A phenylalanine on a loop marks one patch of this site on the toxin CcdB from Alphaproteobacteria, with strands and a leucine-rich helix supplying more of the surface. A 91-residue minibinder was varied against it, each mutant being made from the best design so far, called the working design. Every structure here was computed, and every outcome rests on a model's assessment of the interface rather than on a measurement.

Target sequence: MARFDVHRLKGAPDLLVVNVQAEFLDHLGSRVVVPLAPLGSVRQEVFSTLKPEIEVGGEPYILSTPDLGAALLSEFGEYVANVEARYRDDITRALDVLLTGF

Starting binder: SPISEEALYELGEERLDQPRPFRSFGIGVASLELAAVESGELPVSEELRERLRRVHREHVRAVEADDIEAARRAWRELFELRREIRAEAAQ

Structure prediction before any mutation:
């Protein structure tokens, strides 16, 4: 599994998560993940630097950066897509806003 | 605009009441901080790097053991350590 891969989780198969773990931490048995919320499920939220839009499979999602967590390798289910080419900068910026405040 | 330090701390406290993977918010924060420190983006002493590795392990152990009180302590320790790291890296 690679950084910026989108997966389902076995314990929550309707949930998509983005792996944001730095590659030199691959020796850890877990990965930092951020959930993707379907746009239609977030009626009162708008896109922001903290919560950017991420399109996966033609469908719009919101990167739910405040819901960041960690998943064990064994908890990852189906691979869906890799979003690095289009969204690396947006995702990195969202994490920076959450954690660094630059 | 960035969230406040107070909002970040309260968020970590709040996540401890959630199921996985959301309960592991503090583990995720520690891993991202460790990545920034190890890459050189946040230049700090080896002492601070080793403390961060310890706090990360403590937090993982607490969450895996379902020891919410230990996880809460690890989150507080991580939050304070993060402030020290940022202060040193800014010099």
């Amino acid at each position: 599994m690679a950084r910026f891969d989108v997966h389902r989780l076995k314990g929550a198969p309707d949930l998509l998560v983005v792996n944001v773990q730095a590659e030199f931490l691959d020796h850890l048995g877990s990965r930092v993940v951020v959930p993707l919320a379907p746009l239609g499920s977030v009626r009162q939220e708008v896109f922001s630097t903290l919560k950017p839009e991420i399109e996966v499979g033609g469908e719009p999602y919101i990167l739910s950066t405040p819901d960041l967590g960690a998943a064990l390798l064994s908890e990852f289910g189906e691979y869906v897509a890799n979003v690095e080419a289009r969204y690396r900068d947006d995702i990195t910026r969202a994490l920076d806003v959450l954690l660094t405040g630059f | 605009s960035p969230i406040s330090e107070e909002a970040l701390y309260e968020l970590g406290e709040e996540r401890l009441d959630q199921p996985r993977p959301f309960r592991s918010f503090g583990i995720g924060v520690a891993s991202l901080e460790l990545a920034a420190v190890e890459s050189g983006e946040l230049p700090v002493s080896e002492e601070l790097r080793e403390r961060l590795r310890r706090v990360h392990r403590e937090h993982v152990r607490a969450v895996e053991a379902d020891d919410i009180e230990a996880a809460r302590r690890a989150w507080r320790e991580l939050f304070e350590l993060r402030r020290e790291i940022r202060a040193e890296a800014a010099q």

The first mutant, L11F, changed a leucine in the binder's first helix that rested against target P66. Predicted engagement fell below that of the starting design. The model could not place the mutant reliably, so crowding by the larger ring was only a possible explanation.

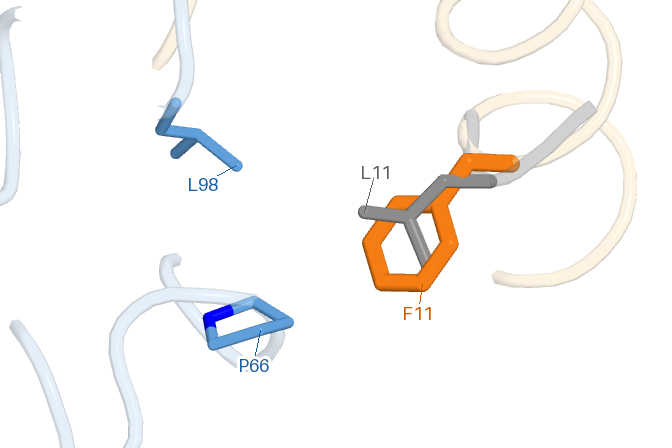
L11F near target P66 and L98, with the old side chain gray, the new one orange and target residues blue. In every panel, a dashed line is a polar contact in that particular model; the text counts only contacts that most of the models share.

P2S replaced a loop proline that lay against target G101. It seemed to bind about as strongly as the working design in the model, and was not kept. The serine grazed target V97 and G101, suggesting that the proline's packing mattered little.

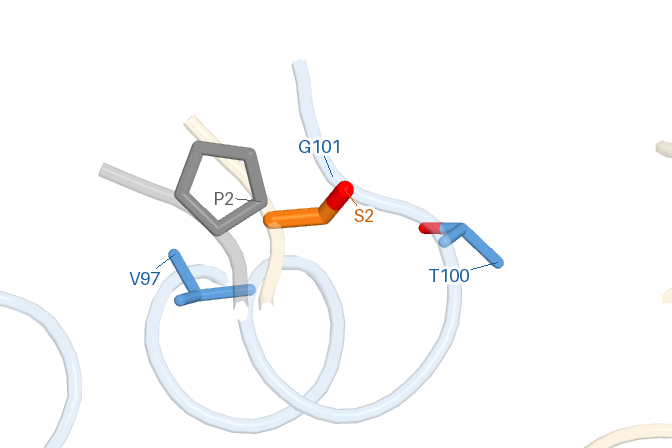
P2S beside target V97, T100 and G101.

G28M added a side chain in the second helix, where glycine had only skimmed target V32, L68 and G69. This mutant was a far stronger predicted binder and became the working design. Methionine settled against target L68, G69 and A70, probably filling empty space with its flexible, nonpolar chain. The pose also shifted: binder H56 gained a hydrogen bond to target S30, while binder I3 left target L98.

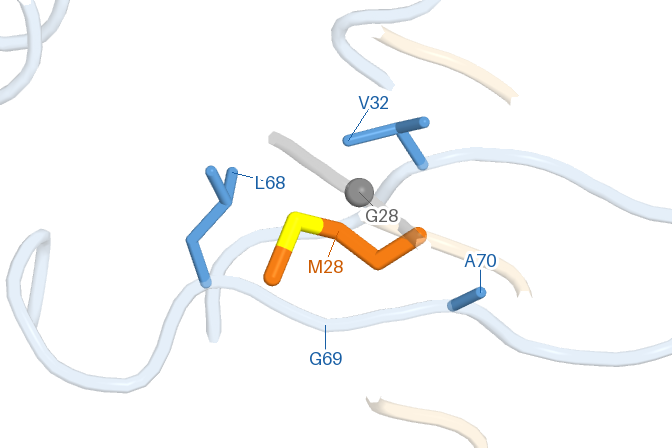
G28M with target V32, L68, G69 and A70.

In S1K/A35G/S39Y, the old S1 had no lasting contact, A35 brushed target F24 and L25, and S39 brushed that same phenylalanine. Modelled binding badly underperformed the working design. Tyrosine did pack against target F24, but glycine may have destabilized the second helix; the edits' effects could not be separated.

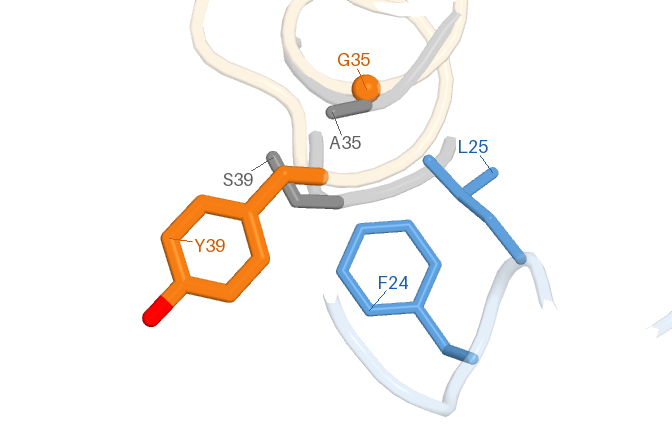
A35G and S39Y near target F24 and L25.

V60A/E64K altered third-helix residues that both leaned on target L72. Had it gone ahead, it would have displaced a much better predicted binder. No dependable pose emerged. Trimming the valine may have cost nonpolar packing, though the charge reversal could also have mattered.

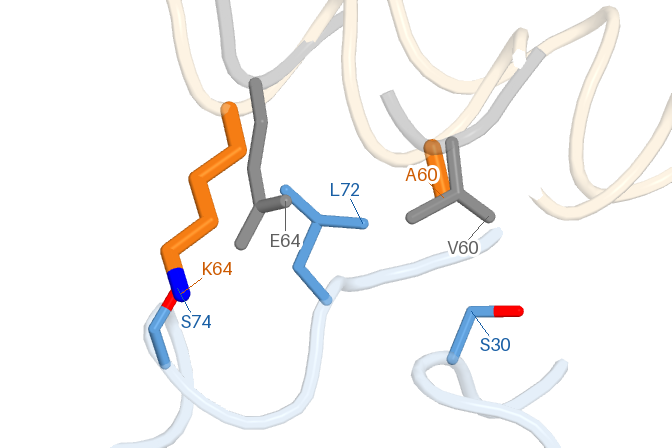
V60A and E64K with target S30, L72 and S74.

S31Q lengthened a second-helix serine in light contact with target Q21, L25, L28, S30 and V32. Computed engagement dropped sharply relative to the working design. The model found no convincing placement, perhaps because glutamine lacked room in this arrangement.

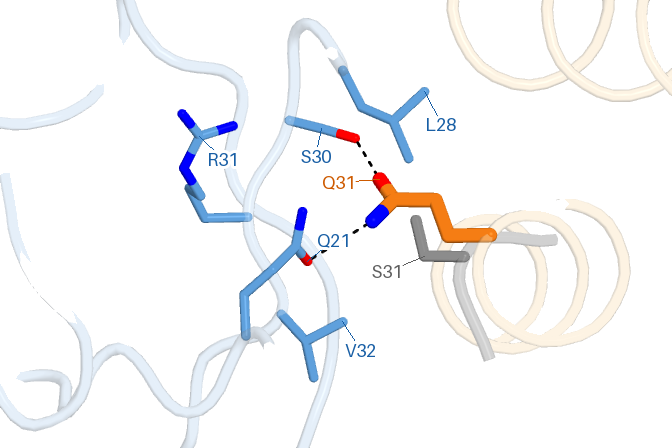
S31Q among target Q21, L28, S30, R31 and V32.

S24R/L32A/E38F ran along the second helix, where S24 sat against target A70, L32 grazed target L68 and L99, and E38 lay on target F24. The mutant appeared to bind far less strongly than the working design in the prediction. Its pose was uncertain, leaving arginine's bulk at a close contact as just one possible cause.

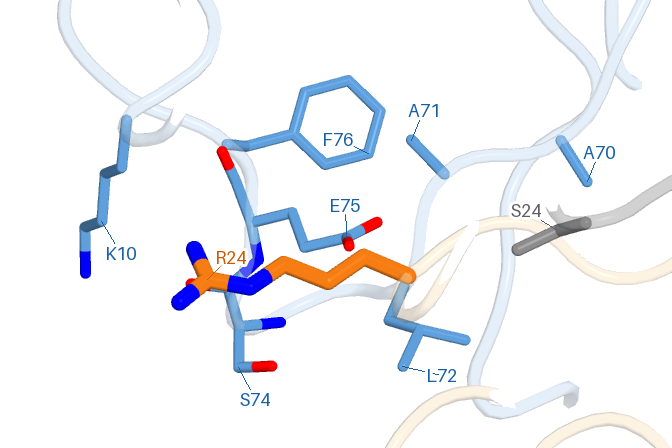
S24R laid onto the earlier design's pose, near target A70, A71, L72 and E75.

M28V/A30V/R86D changed the methionine lying on target L68, G69 and A70, plus two residues without steady contacts. It was a weaker predicted binder than the working design. Valine reached the same target residues as methionine, so the contacts offered little explanation, although beta-branched side chains generally suit helices less well.

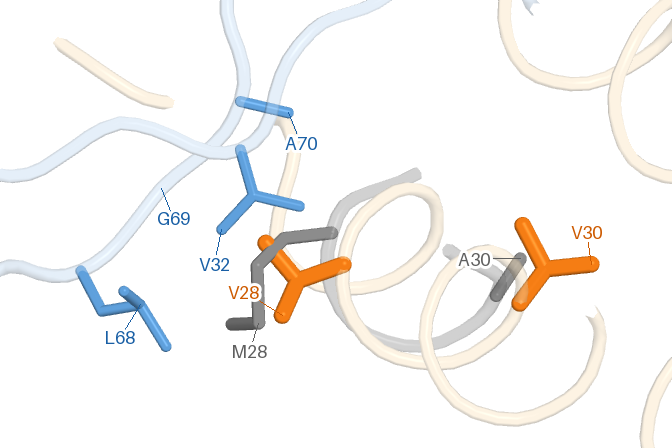
M28V and A30V with target V32, L68, G69 and A70.

R15K/F22W exchanged two residues that had no consistent target contact in the working design. Its computed binding outperformed that design, and both edits were carried forward. Tryptophan lightly touched target L15, and binder P21 gained packing against target L9. The larger ring may have helped seat the start of the second helix, but neither edit was tested alone.

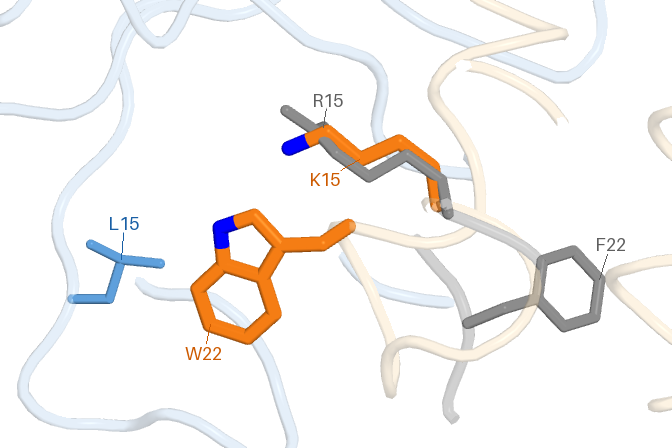
F22W and R15K with target L15, the old binder laid onto the new pose.

R20E/M28I/E64R involved R20's salt bridge to target E75, M28's packing on target L68 through A70, and E64's contacts with target L72 and S74. Adopting it would have meant giving up a far better modelled binder. In a different pose, isoleucine still packed, but the salt bridge vanished and R64 found no steady partner. Repulsion between binder E20 and target E75 plausibly contributed.

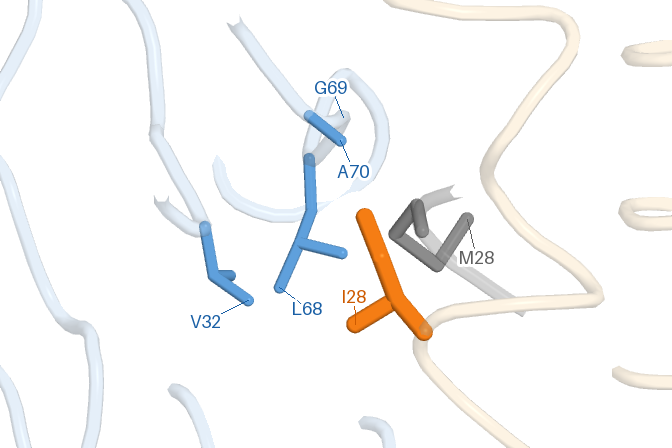
M28I against target V32, L68, G69 and A70.

S31Q was then tried on the W22-bearing working design, whose serine still skimmed target Q21, S30 and their neighbors. The effect was a large reduction in predicted engagement. Again there was no reliable pose, consistent with glutamine being hard to accommodate in these surroundings.

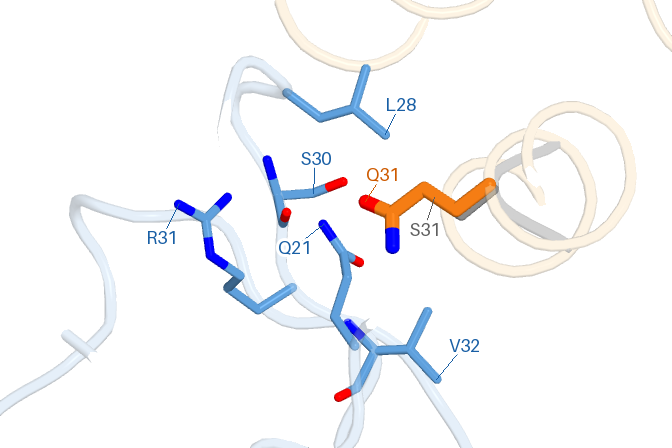
S31Q laid onto the earlier design's pose, with target Q21, L28, S30, R31 and V32.

In L32V/L34F/E38H, the old residues respectively grazed target L68, rested on target L28 and lay against target F24. The model suggested much weaker binding than for the working design. Binder V32 lost contact, F34 spread across target L25, H27 and L28, and H38 stayed on target F24. Shortening the leucine may have outweighed the added aromatic packing, or that bulk may itself have fitted poorly.

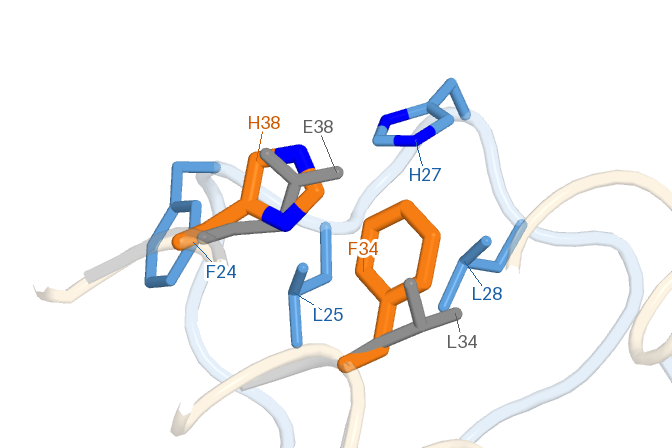
L34F and E38H with target F24, L25, H27 and L28.

P2E/A30V/A35L changed two residues without lasting contacts and the alanine brushing target F24 and L25. This was a far weaker computed binder than the working design. Leucine packed against both, but binder R20 lost its salt bridge and binder P21 left target L9. Extra bulk at one end of the helix may have pried the other end loose.

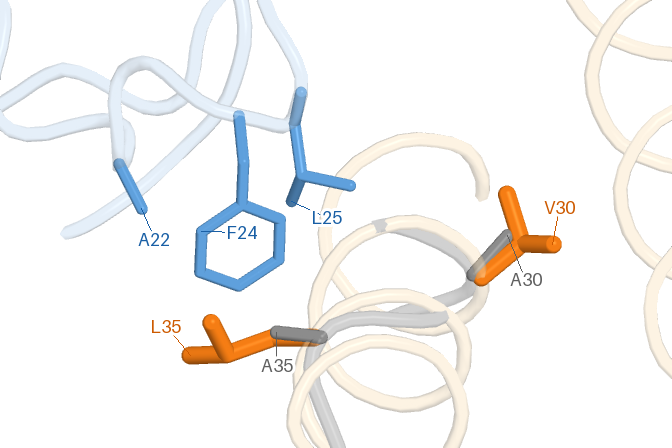
A35L and A30V near target A22, F24 and L25.

E33L replaced a second-helix glutamate that had no regular target partner. Its predicted binding paralleled the working design, which stayed unchanged. Leucine found no partner either, which probably explained the indifference.

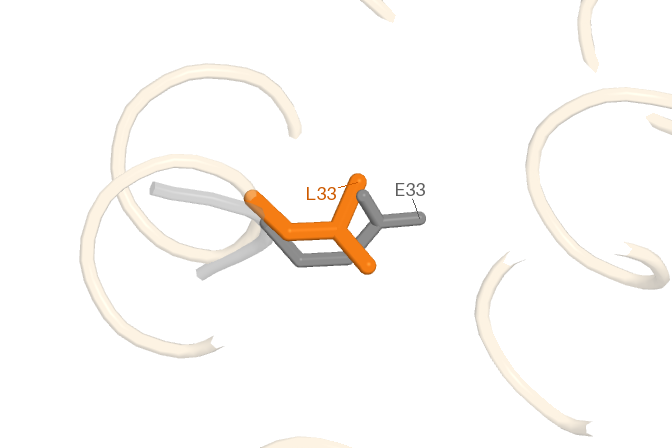
E33L, with no target residue close enough to draw.

M28G/S31Q/E33L changed the methionine on target L68 through A70, the serine near target Q21 and S30, and the unengaged glutamate. With these edits, the working design was outperformed in the prediction, and all three were kept. In a shifted pose, Q31 hydrogen-bonded to target Q21 and S30 and packed against target L28, while L33 reached target L99. Binder K15 gained a salt bridge to target D67 and binder P21 a backbone hydrogen bond to target A70, although some third-helix contacts were lost.

Glutamine had twice fared poorly with methionine a helical turn away, and E33L alone had been neutral. Removing the methionine probably allowed a pose in which both new side chains could engage.

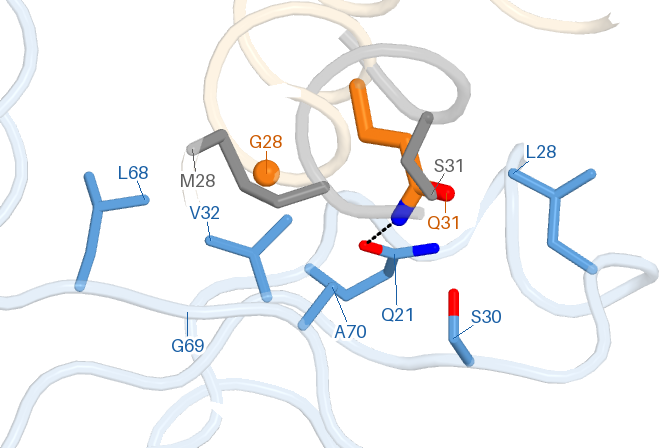
S31Q and M28G with target Q21, L28, S30, V32 and L68 through A70.

S24L/R86Y replaced the serine against target A70 and a fourth-helix arginine that touched target T100 and hydrogen-bonded to its backbone. The mutant seemed far weaker than the working design in modelled binding. Leucine kept the target A70 contact and tyrosine met target L99 and T100, but binder P21 and W22 lost packing. A larger residue at binder position 24 may have lifted those neighbors away.

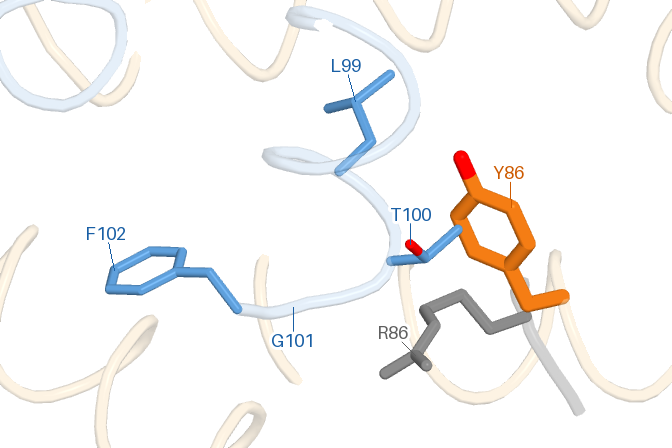
R86Y beside target L99, T100, G101 and F102.

K15R/R86L changed the lysine paired with target D67 and the arginine on target T100. It was a stronger predicted binder and became the working design. R15 kept the salt bridge, packed against target D67 and hydrogen-bonded to the backbone of target P66, while L86 retained packing without the old hydrogen bond. Arginine's broad, donor-rich tip plausibly suited this loop, though either edit could have driven the gain.

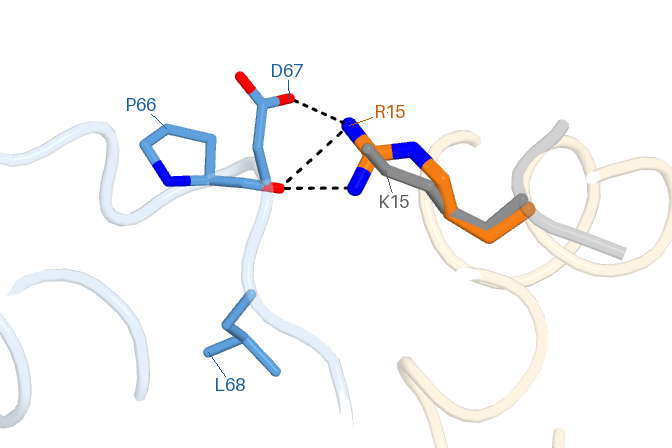
K15R with target P66, D67 and L68.

A35V enlarged the alanine that skimmed target A22, F24 and L25. Its computed binding underperformed the working design. Valine packed against target A22 and L25, but a branched side chain may have fitted this close approach, or the helix itself, less comfortably.

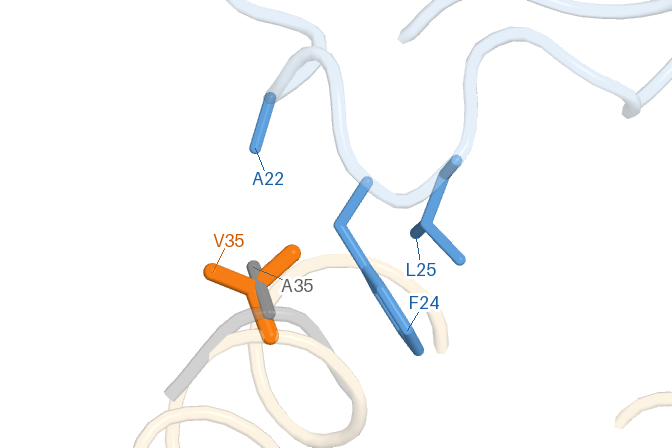
A35V near target A22, F24 and L25.

The best design overall was the one produced by K15R/R86L. With positions 15 and 28 back at their original residues, it differed from the start by F22W/S31Q/E33L/R86L. It ranked far above the start, with a confidently predicted interface.

Final binder: SPISEEALYELGEERLDQPRPWRSFGIGVAQLLLAAVESGELPVSEELRERLRRVHREHVRAVEADDIEAARRAWRELFELRREILAEAAQ

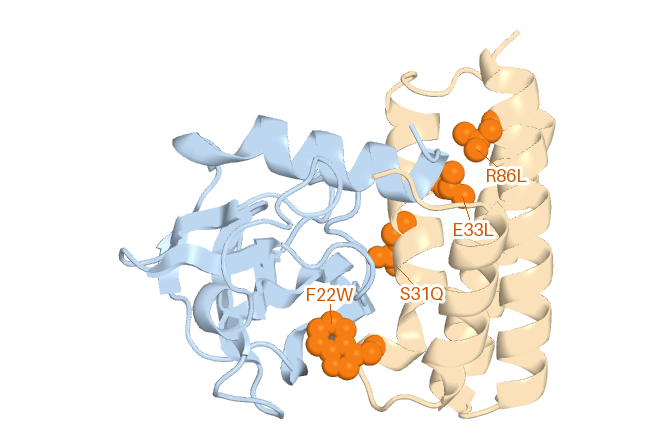
The final complex, with the target pale blue, the binder pale orange and side chains that differ from the start as orange spheres.

For this target, the predictions favored an interface centered on the binder's second helix. It carried a large aromatic, W22, against target L9, L15, V33, P35 and D67 through G69; a polar amide, Q31, at target Q21 and S30; and leucines at 32 and 33 against target L99. Binder E38 covered target F24, the loop phenylalanine. Around that core, positive side chains at binder positions 15 and 20 paired with target D67 and E75, while binder L11 and L86 rested on target P66 and T100.

The predictions also favored keeping binder A35 and avoiding phenylalanine at 11. Less certainly, since those edits came in groups, they argued against bulk at 24 and a negative charge at 20. Above all, they favored choosing binder positions 28 and 31 together: methionine with serine or, in the best design, glycine with glutamine, while avoiding methionine with glutamine.